The target was an HTH arsR-type domain-containing protein from bacteria, possibly a single domain of a longer chain. Proteins of this family are typically winged-helix transcriptional repressors, many of which respond to metals.

Target sequence: MQMAHNGTMSPEALILVAARFKVLAEPTRLQILQLLRNGEASVNELTEAVASTQPNVSKHLRVLQEADLVARRQDGNNVFYSIADKTVFKLCDVVCGSLKNKFEEQAAIFA

The binder was a nanobody, a single antibody domain that reaches its target mainly through three loops, CDR1 to CDR3. Its residues are numbered here sequentially along the chain, not by an antibody scheme.

Starting binder sequence: DVQLQASGGGSVQAGGSLRLSCVASQNITTFNEMGWYRQVPGSQRERVALIKGDKTEYAGSVEGRFTISRDNAKNSIYLQMNNLKPEDSAVYYCRALYGAFYWGQGTQVTVSS

Backbone model:
Amino acid sequence: MQMAHNGTMSPEALILVAARFKVLAEPTRLQILQLLRNGEASVNELTEAVASTQPNVSKHLRVLQEADLVARRQDGNNVFYSIADKTVFKLCDVVCGSLKNKFEEQAAIFA
Amino acid sequence: DVQLQASGGGSVQAGGSLRLSCVASQNITTFNEMGWYRQVPGSQRERVALIKGDKTEYAGSVEGRFTISRDNAKNSIYLQMNNLKPEDSAVYYCRALYGAFYWGQGTQVTVSS
Repeated sequence: MQMAHNGTMSPEALILVAARFKVLAEPTRLQILQLLRNGEASVNELTEAVASTQPNVSKHLRVLQEADLVARRQDGNNVFYSIADKTVFKLCDVVCGSLKNKFEEQAAIFA
Repeated sequence: DVQLQASGGGSVQAGGSLRLSCVASQNITTFNEMGWYRQVPGSQRERVALIKGDKTEYAGSVEGRFTISRDNAKNSIYLQMNNLKPEDSAVYYCRALYGAFYWGQGTQVTVSS
């Protein structure tokens, strides 16, 4: 599949890039990614931290795994997840930085 | 980011006591929770005690014997371990939840019969 040709993205690349953004367009999945930033965690630990149900967290973890953003590791009877693609945080940091700058500019008008 | 340093481990006879300390690199009043975990080689890390706001939680195996506490002025949490048993032998870790999980390095506790 061609991702770029002559400096432009192919139609196939556009579909793949859009699909990646759809995976990230979910606050629960973003929270899970942040929780895993510094190392792996079990499904139970993620469920408690997200304050959601285990089936809902497991569903989001499956979506993230299918998108190759997290990796699953089984150790005996326990399942752990970790970040598989750290570049997702570069994207999130850019978006967060842009939103923060916009908020600070709006707040500065009223100072 | 958050850095945690655990200390206070050591060797003790069964029935004895130890106090673990965990010092954070920043103001712990902003953390969602902090806690103590332990791990025996080859086993899964298990939760021992949590402190979340004004609430504390303990594993059943340590309840009544262990006490978690917090000193906000020293950015520290503690684990007072009384009436220690050989099965309490493990590497003990502190953990903080502040947007992500942050772990301290372990401190070894060895309880001999």

Structures and outcomes alike were computed: the direction in which each mutation moved binding is a prediction, and no measurement has confirmed it.

The site on the target combined two helical stretches, Gln34 to Arg37 and Glu45 to Ala49, with the loop between them, which includes Asn38, Glu40 and Ala41. Arg73 and Asp75 lay on nearby strands. The surface was therefore part greasy (Leu35, Ala41, Leu46, Ala49) and part acidic (Glu45, Glu48). In the starting model, the binder's CDR3 did most of the work. Arg95 formed a salt bridge with target Glu45, Leu97 lay on Ala49, Ala100 and Phe101 covered Leu35, and Tyr102 rested on Asn38. From the framework, Arg47 paired with Glu48, and Gln44 reached Asn78 and Phe80.

The first step put isoleucine in place of Gly99 and phenylalanine in place of Tyr102, both in CDR3. For this binder, the pair was predicted to hinder binding, so the starting design remained the template. Gly99 had only grazed target Gln34 and Leu35, while Tyr102 had packed against Asn38. The altered complex could not be modelled with confidence, so its contacts are unknown. Phenylalanine lacks tyrosine's hydroxyl and isoleucine adds bulk where there was none, but the two effects cannot be separated.

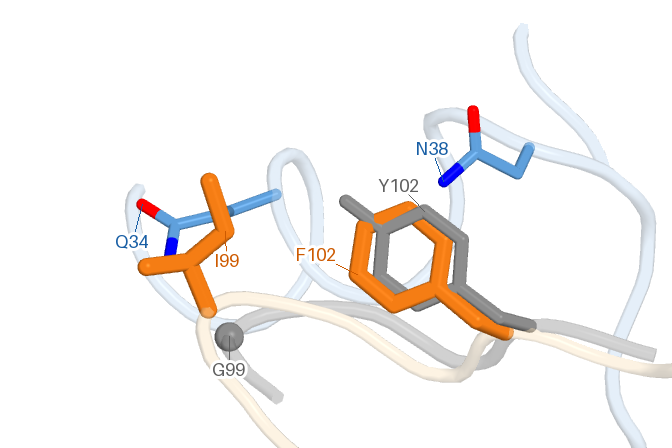
Isoleucine in place of Gly99 and phenylalanine in place of Tyr102, with old side chains gray, new ones orange, and target Gln34 and Asn38 blue. Throughout, dashed lines are the polar contacts of just the one model drawn; the text goes by what most predictions agree on, which may be fewer bonds.

The next step tested lysine in place of Tyr102 by itself. Here was the call: predicted binding was down, and the template stayed as it was. Tyrosine's contact with target Asn38 had no dependable counterpart in the lysine model. Lysine swaps an aromatic ring for a flexible charged chain, which probably suited the neutral Asn38 less well.

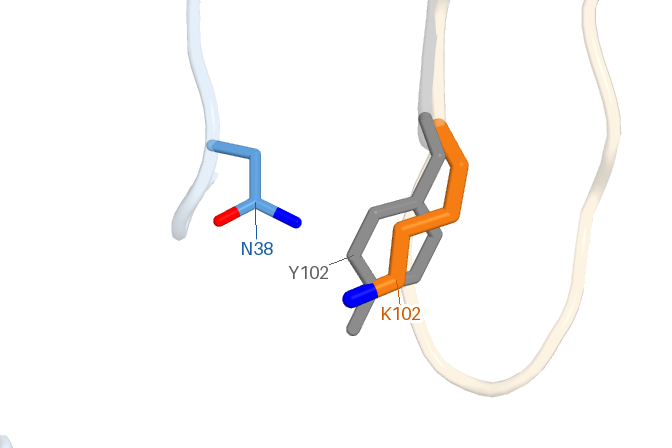
Lysine in place of Tyr102, with target Asn38.

Attention then moved to CDR1, with tryptophan in place of Glu33 and isoleucine in place of Met34. When both were introduced into the template, predicted binding to the target improved, and the double mutant became the new template. Neither position held a steady target contact before or after. The visible gains were elsewhere: Gln44 hydrogen-bonded to the backbone of target Asp75, and Ala100 packed on Arg37. Removing a negative charge near an acidic surface may have helped, but the contacts do not show which mutation mattered.

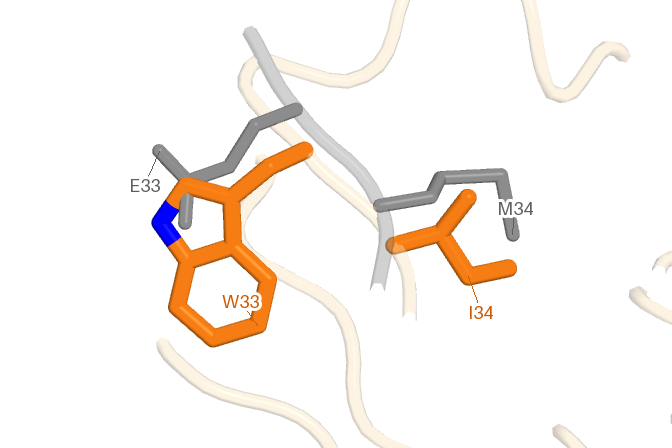
Tryptophan in place of Glu33 and isoleucine in place of Met34, with no target residue close enough to be drawn.

The following step placed serine in place of Asn32, also in CDR1. If this mutation went ahead, the template was predicted to be matched as a binder, not surpassed, so it was kept. Neither side chain made a steady contact with the target in this pose. Exchanging one small polar residue for another there had little to act on.

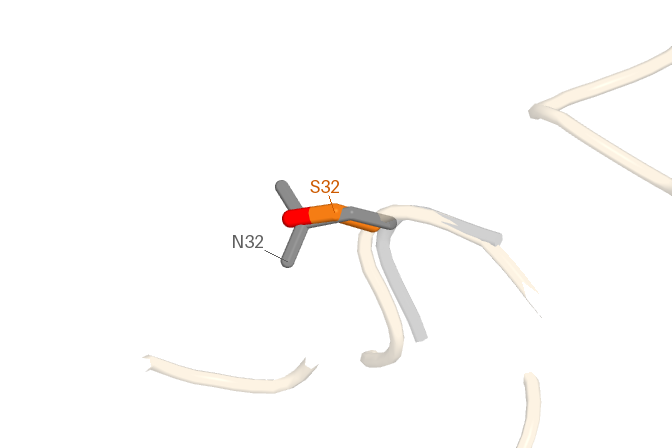
Serine in place of Asn32, with no target residue close enough to be drawn.

Next came methionine in place of Ile34, restoring the starting residue, together with alanine in place of Leu97 in CDR3. For this binder, the combination was predicted to help binding by a large margin, and it became the template. Leu97 had packed on target Ala49, whereas Ala97 only brushed it. The binder settled into a shifted pose in which Asn32 packed on Ala49 and Trp33 packed on Glu45 and Glu48. Gln44 gave up its contacts with Asp75 and Asn78. A smaller side chain at 97 may have made room for CDR1 to approach, though the methionine came with it and the credit stays shared.

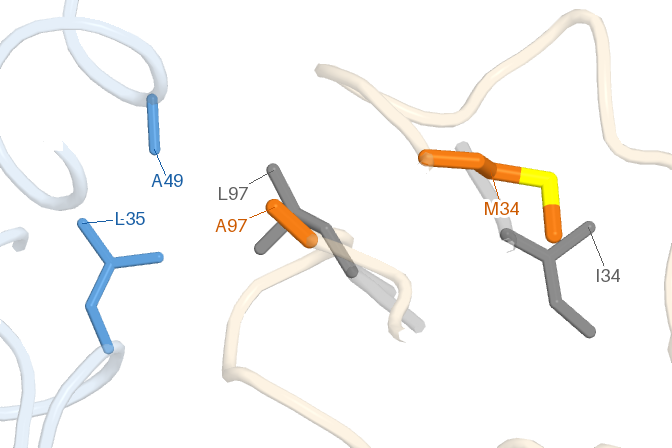
Alanine in place of Leu97 and methionine in place of Ile34, with target Leu35 and Ala49.

Asparagine in place of Gly99 was then tried alone. Here was the call: predicted binding was up, a plain gain, and the mutant was adopted as the template. Glycine's backbone had been paired with the backbone of target Leu35; asparagine's backbone instead hydrogen-bonded to Gln34 and Arg37. Gln44 lost a hydrogen bond to Asp75 in the exchange. Asparagine is less flexible than glycine, which may have helped hold the loop in place, but its side chain showed no contact that would explain the gain.

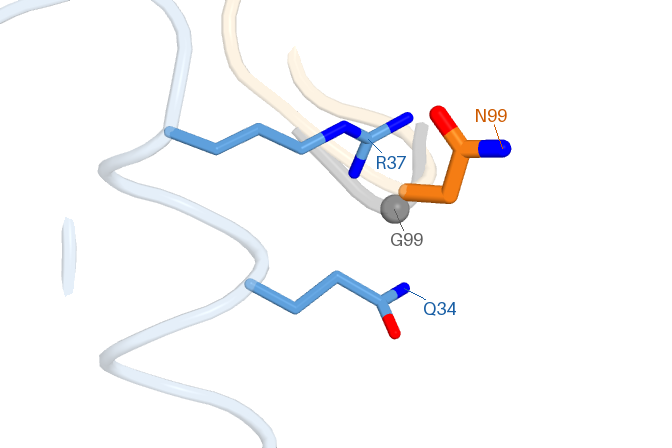
Asparagine in place of Gly99, with target Gln34 and Arg37.

The next step combined serine in place of Trp33 with lysine in place of Tyr98. When they were introduced into the template, predicted binding was weakened severely, and the template was retained. Trp33 had by now become a central contact, packing on target Glu45, Glu48 and Ala49 and hydrogen-bonding to the backbone of Glu45. Tyr98 only skimmed Leu35. No reliable complex was predicted for the variant. Serine is far too small to replace tryptophan's broad surface, a likely contributor, although the lysine's share is unknown.

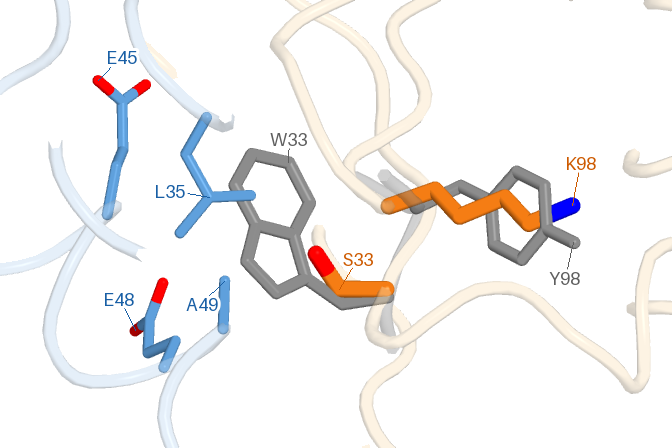
Serine in place of Trp33 and lysine in place of Tyr98, laid onto the earlier design's pose, with target Leu35, Glu45, Glu48 and Ala49.

Two more CDR3 residues changed together in the following step: aspartate in place of Arg95 and phenylalanine in place of Ala100. If they went ahead, the template was predicted to be much the better binder, and it stood. Arg95 had bridged to target Glu45 and hydrogen-bonded to the backbone of Glu40, while Ala100 had packed on Leu35 and Arg37. The new complex had no trustworthy placement. Aspartate would set a negative charge near Glu45, a probable source of repulsion, but the bulkier phenylalanine may also have contributed.

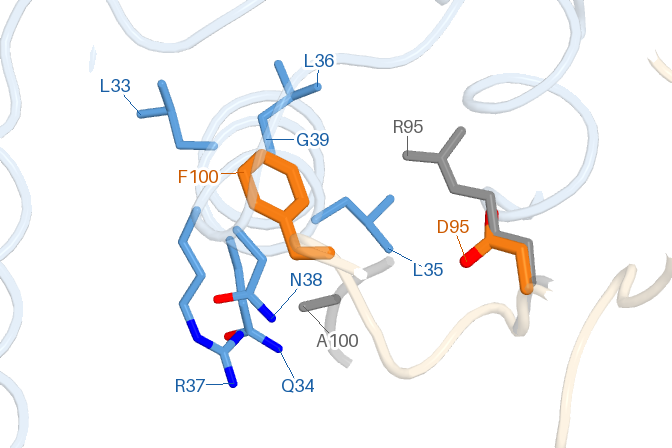
Phenylalanine in place of Ala100 and aspartate in place of Arg95, laid onto the earlier design's pose, with target residues Leu33 to Gly39.

Isoleucine in place of Phe101 was a single mutation at the heart of CDR3. For this binder, it was predicted to hinder binding strongly, and the template was unchanged. Phe101 had packed across target Leu35, Ala41, Glu45, Leu46 and Ala49, while its backbone hydrogen-bonded to Leu35 and Asn38. None of this could be confidently placed in the isoleucine model. Isoleucine is greasy too, so hydrophobicity alone was evidently not enough; its shorter reach may have left the pocket poorly filled.

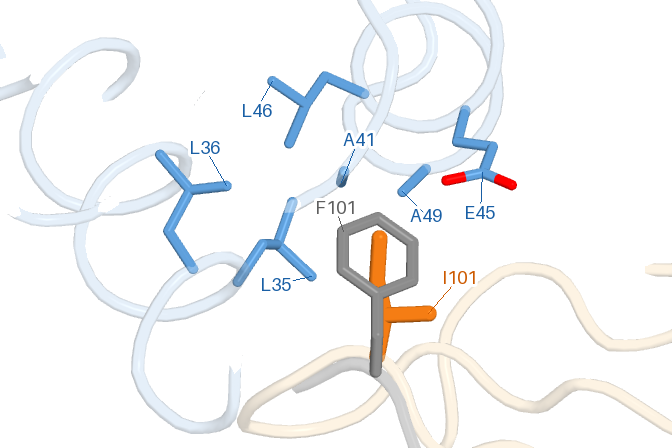
Isoleucine in place of Phe101, with target Leu35, Leu36, Ala41, Glu45, Leu46 and Ala49.

A further step placed asparagine in place of Ala97 and phenylalanine in place of Tyr98. Here was the call: predicted binding was far down, and the template was kept. Asn97 did pack on target Ala49, more than Ala97 had. However, Asn32 lost both its packing on Ala49 and its hydrogen bond to that residue's backbone, and Trp33 lost its hydrogen bond to the backbone of Glu45. The larger residue at 97 may have displaced CDR1, though the change at 98 cannot be excluded.

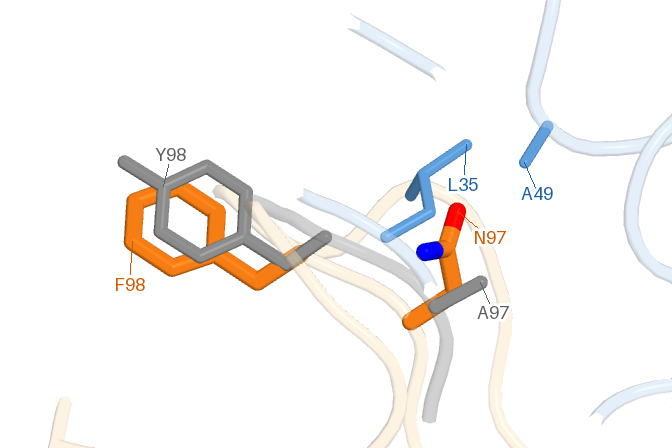
Asparagine in place of Ala97 and phenylalanine in place of Tyr98, with target Leu35 and Ala49.

Serine in place of Trp33 returned, this time with glycine in place of Asn99. When the two were introduced into the template, predicted binding was again greatly weakened, and the template held. At stake were tryptophan's contacts with target Glu45, Glu48 and Ala49 and the Asn99 backbone's hydrogen bonds to Gln34 and Arg37. The model gave no dependable view of what replaced them. Loss of the large aromatic surface is a plausible reason, with glycine's part unresolved.

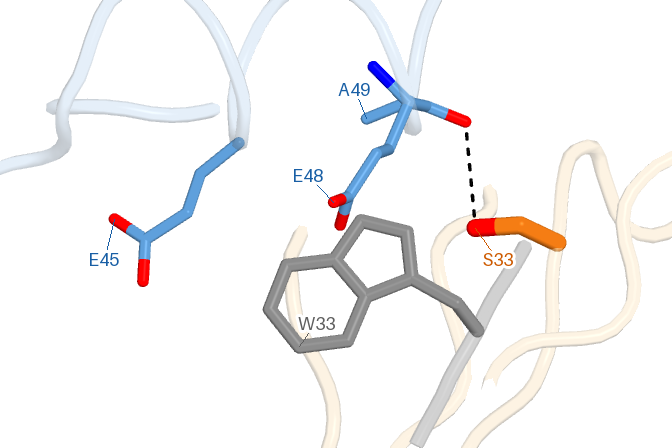
Serine in place of Trp33, with target Glu45, Glu48 and Ala49.

Two aromatic exchanges followed: phenylalanine in place of Trp33 and tyrosine in place of Phe101. If they went ahead, the template was predicted to be the better binder by a wide margin, so it was carried forward. Both positions kept a ring, yet the pose lost its reliability. Phenylalanine is smaller than tryptophan and has no side-chain hydrogen-bonding group, while tyrosine brings a polar hydroxyl to a largely greasy contact. Either could have done the damage.

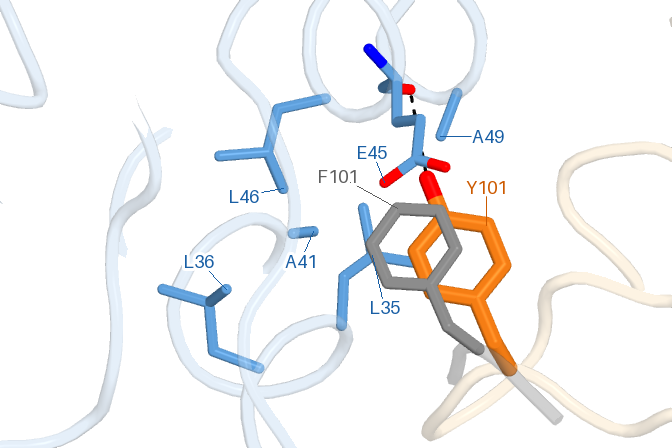
Tyrosine in place of Phe101, with target Leu35, Leu36, Ala41, Glu45, Leu46 and Ala49.

The next step paired lysine in place of Arg95 with methionine in place of Phe101. For this binder, the pair was predicted to be binding-neutral, and the template stayed. Lys95 preserved the salt bridge with target Glu45 but not the hydrogen bond to the Glu40 backbone. Met101 still packed on Leu35, Ala41 and Glu45 and kept both backbone links, while losing Leu46 and Ala49. Gln44 also gained a hydrogen bond to Asp75. Retained charge at 95 and a long greasy chain at 101 probably preserved enough of the interface.

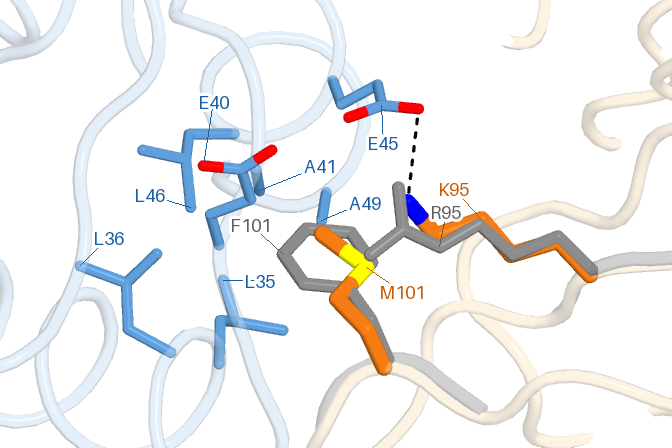
Methionine in place of Phe101 and lysine in place of Arg95, with target Leu35, Leu36, Glu40, Ala41, Glu45, Leu46 and Ala49.

Arginine in place of Trp33 was tested alone. Here was the call: predicted binding was sharply down, and the template remained. This was instructive because the variant gained charge pairs: Arg33 and Lys52 each bridged to target Glu48, and Arg47 moved from Glu48 to Glu45. Trp103 also packed on Asn38. But the pose shifted, position 33 no longer covered Ala49, and Asn32 lost its contacts there. The added salt bridges apparently did not compensate for the lost aromatic packing.

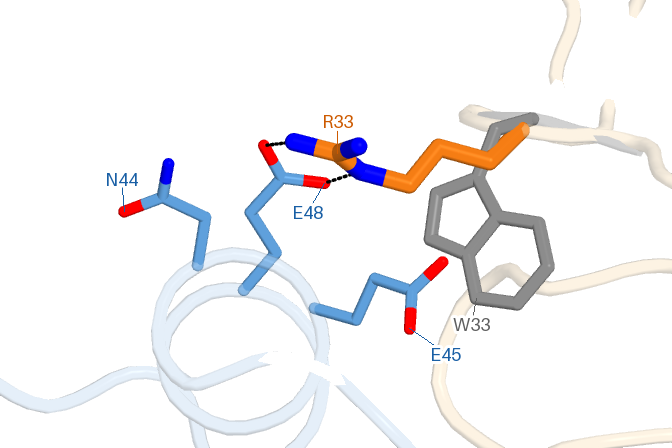
Arginine in place of Trp33, with the old binder laid onto the new pose and target Asn44, Glu45 and Glu48.

The following step joined histidine in place of Arg95 to leucine in place of Phe101. When both were introduced into the template, predicted binding fell heavily, and the template was not replaced. The modelled complex was too uncertain to show surviving contacts. Histidine is usually mostly uncharged at neutral pH, so it was probably a weaker partner for target Glu45 than arginine. Leucine is also smaller than phenylalanine, and the two losses cannot be told apart.

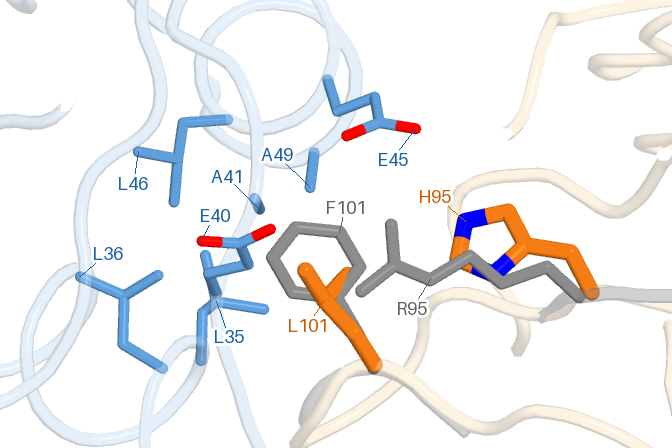
Leucine in place of Phe101 and histidine in place of Arg95, laid onto the earlier design's pose, with target Leu35, Leu36, Glu40, Ala41, Glu45, Leu46 and Ala49.

Tyrosine in place of Arg95 then isolated that position. If it went ahead, the template was predicted to be by far the better binder, and it was kept. Arginine's salt bridge with target Glu45 and its hydrogen bond to the Glu40 backbone had no confident replacement. Tyrosine is large and can hydrogen-bond, but it carries no positive charge, which is the likeliest shortfall beside Glu45.

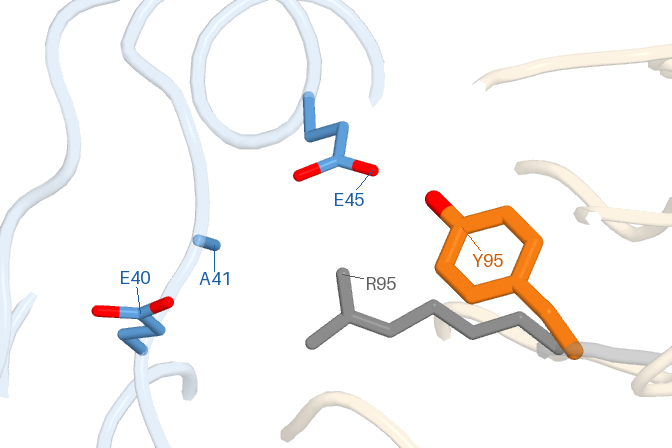
Tyrosine in place of Arg95, laid onto the earlier design's pose, with target Glu40, Ala41 and Glu45.

Another step combined serine in place of Trp33 with leucine in place of Ala97. For this binder, the pair was predicted to hinder binding badly, leaving the template in place. It removed tryptophan's coverage of target Glu45, Glu48 and Ala49 while restoring the bulk that position 97 had at the start. No pose could be trusted. The lost aromatic surface is again a reasonable suspect, but leucine may have added to the harm.

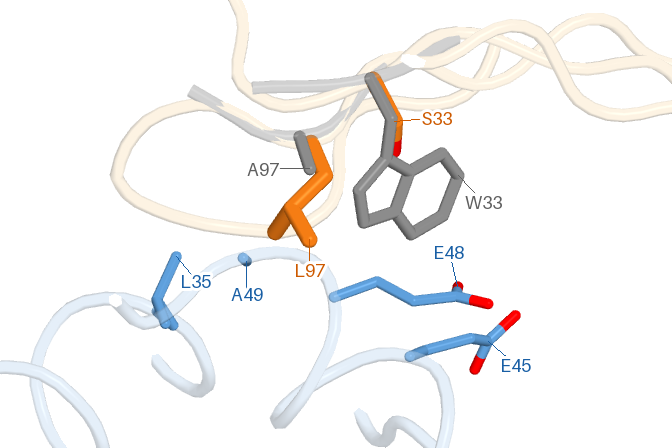
Serine in place of Trp33 and leucine in place of Ala97, laid onto the earlier design's pose, with target Leu35, Glu45, Glu48 and Ala49.

That closed the run. The best design was the template set by asparagine in place of Gly99. It differed from the start by Trp33, Ala97 and Asn99, and was predicted to bind far better.

Final binder sequence: DVQLQASGGGSVQAGGSLRLSCVASQNITTFNWMGWYRQVPGSQRERVALIKGDKTEYAGSVEGRFTISRDNAKNSIYLQMNNLKPEDSAVYYCRAAYNAFYWGQGTQVTVSS

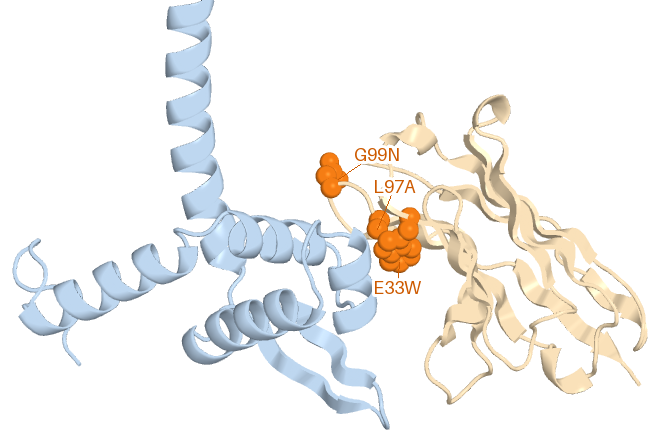
The whole final complex, with the target pale blue, the binder pale orange and the side chains that differ from the start as orange spheres.

What this target wants, as far as the predictions go, is a greasy anchor and an aromatic cover, with positive charge placed between them. At 101, they favor phenylalanine against Leu35, Ala41, Leu46 and Ala49. Methionine was tolerated alongside Lys95, whereas isoleucine alone was strongly disfavored; leucine and tyrosine also failed, but only in company. At 33, they favor tryptophan over Glu45, Glu48 and Ala49. Arginine alone fell far short despite its new salt bridges, and serine and phenylalanine did poorly in combinations.

At 95, the predictions favor a full positive charge facing Glu45: arginine, or lysine as tested with Met101. Tyrosine alone was a poor substitute, and aspartate and histidine fared badly in pairs. Position 97 appears to want something small, leaving Asn32 and Trp33 room at Ala49, though every test there included a second mutation. At 99, asparagine was favored over glycine through a backbone contact. Tyr102 seemed worth keeping, but it was tested only in the early pose.

Framework and CDR2 residues completed the final model: Asp1 paired with Arg37, Arg47 with Glu48, Tyr37 met Glu45, and Lys52 reached the backbone of Glu48. Glu57 sat close to Glu48 with the same charge, a possible weak spot that was never tested. Overall, the predictions favor keeping the Phe101 and Trp33 contacts intact, avoiding negative charge beside Glu45 and Glu48, and not trading aromatic packing for extra salt bridges.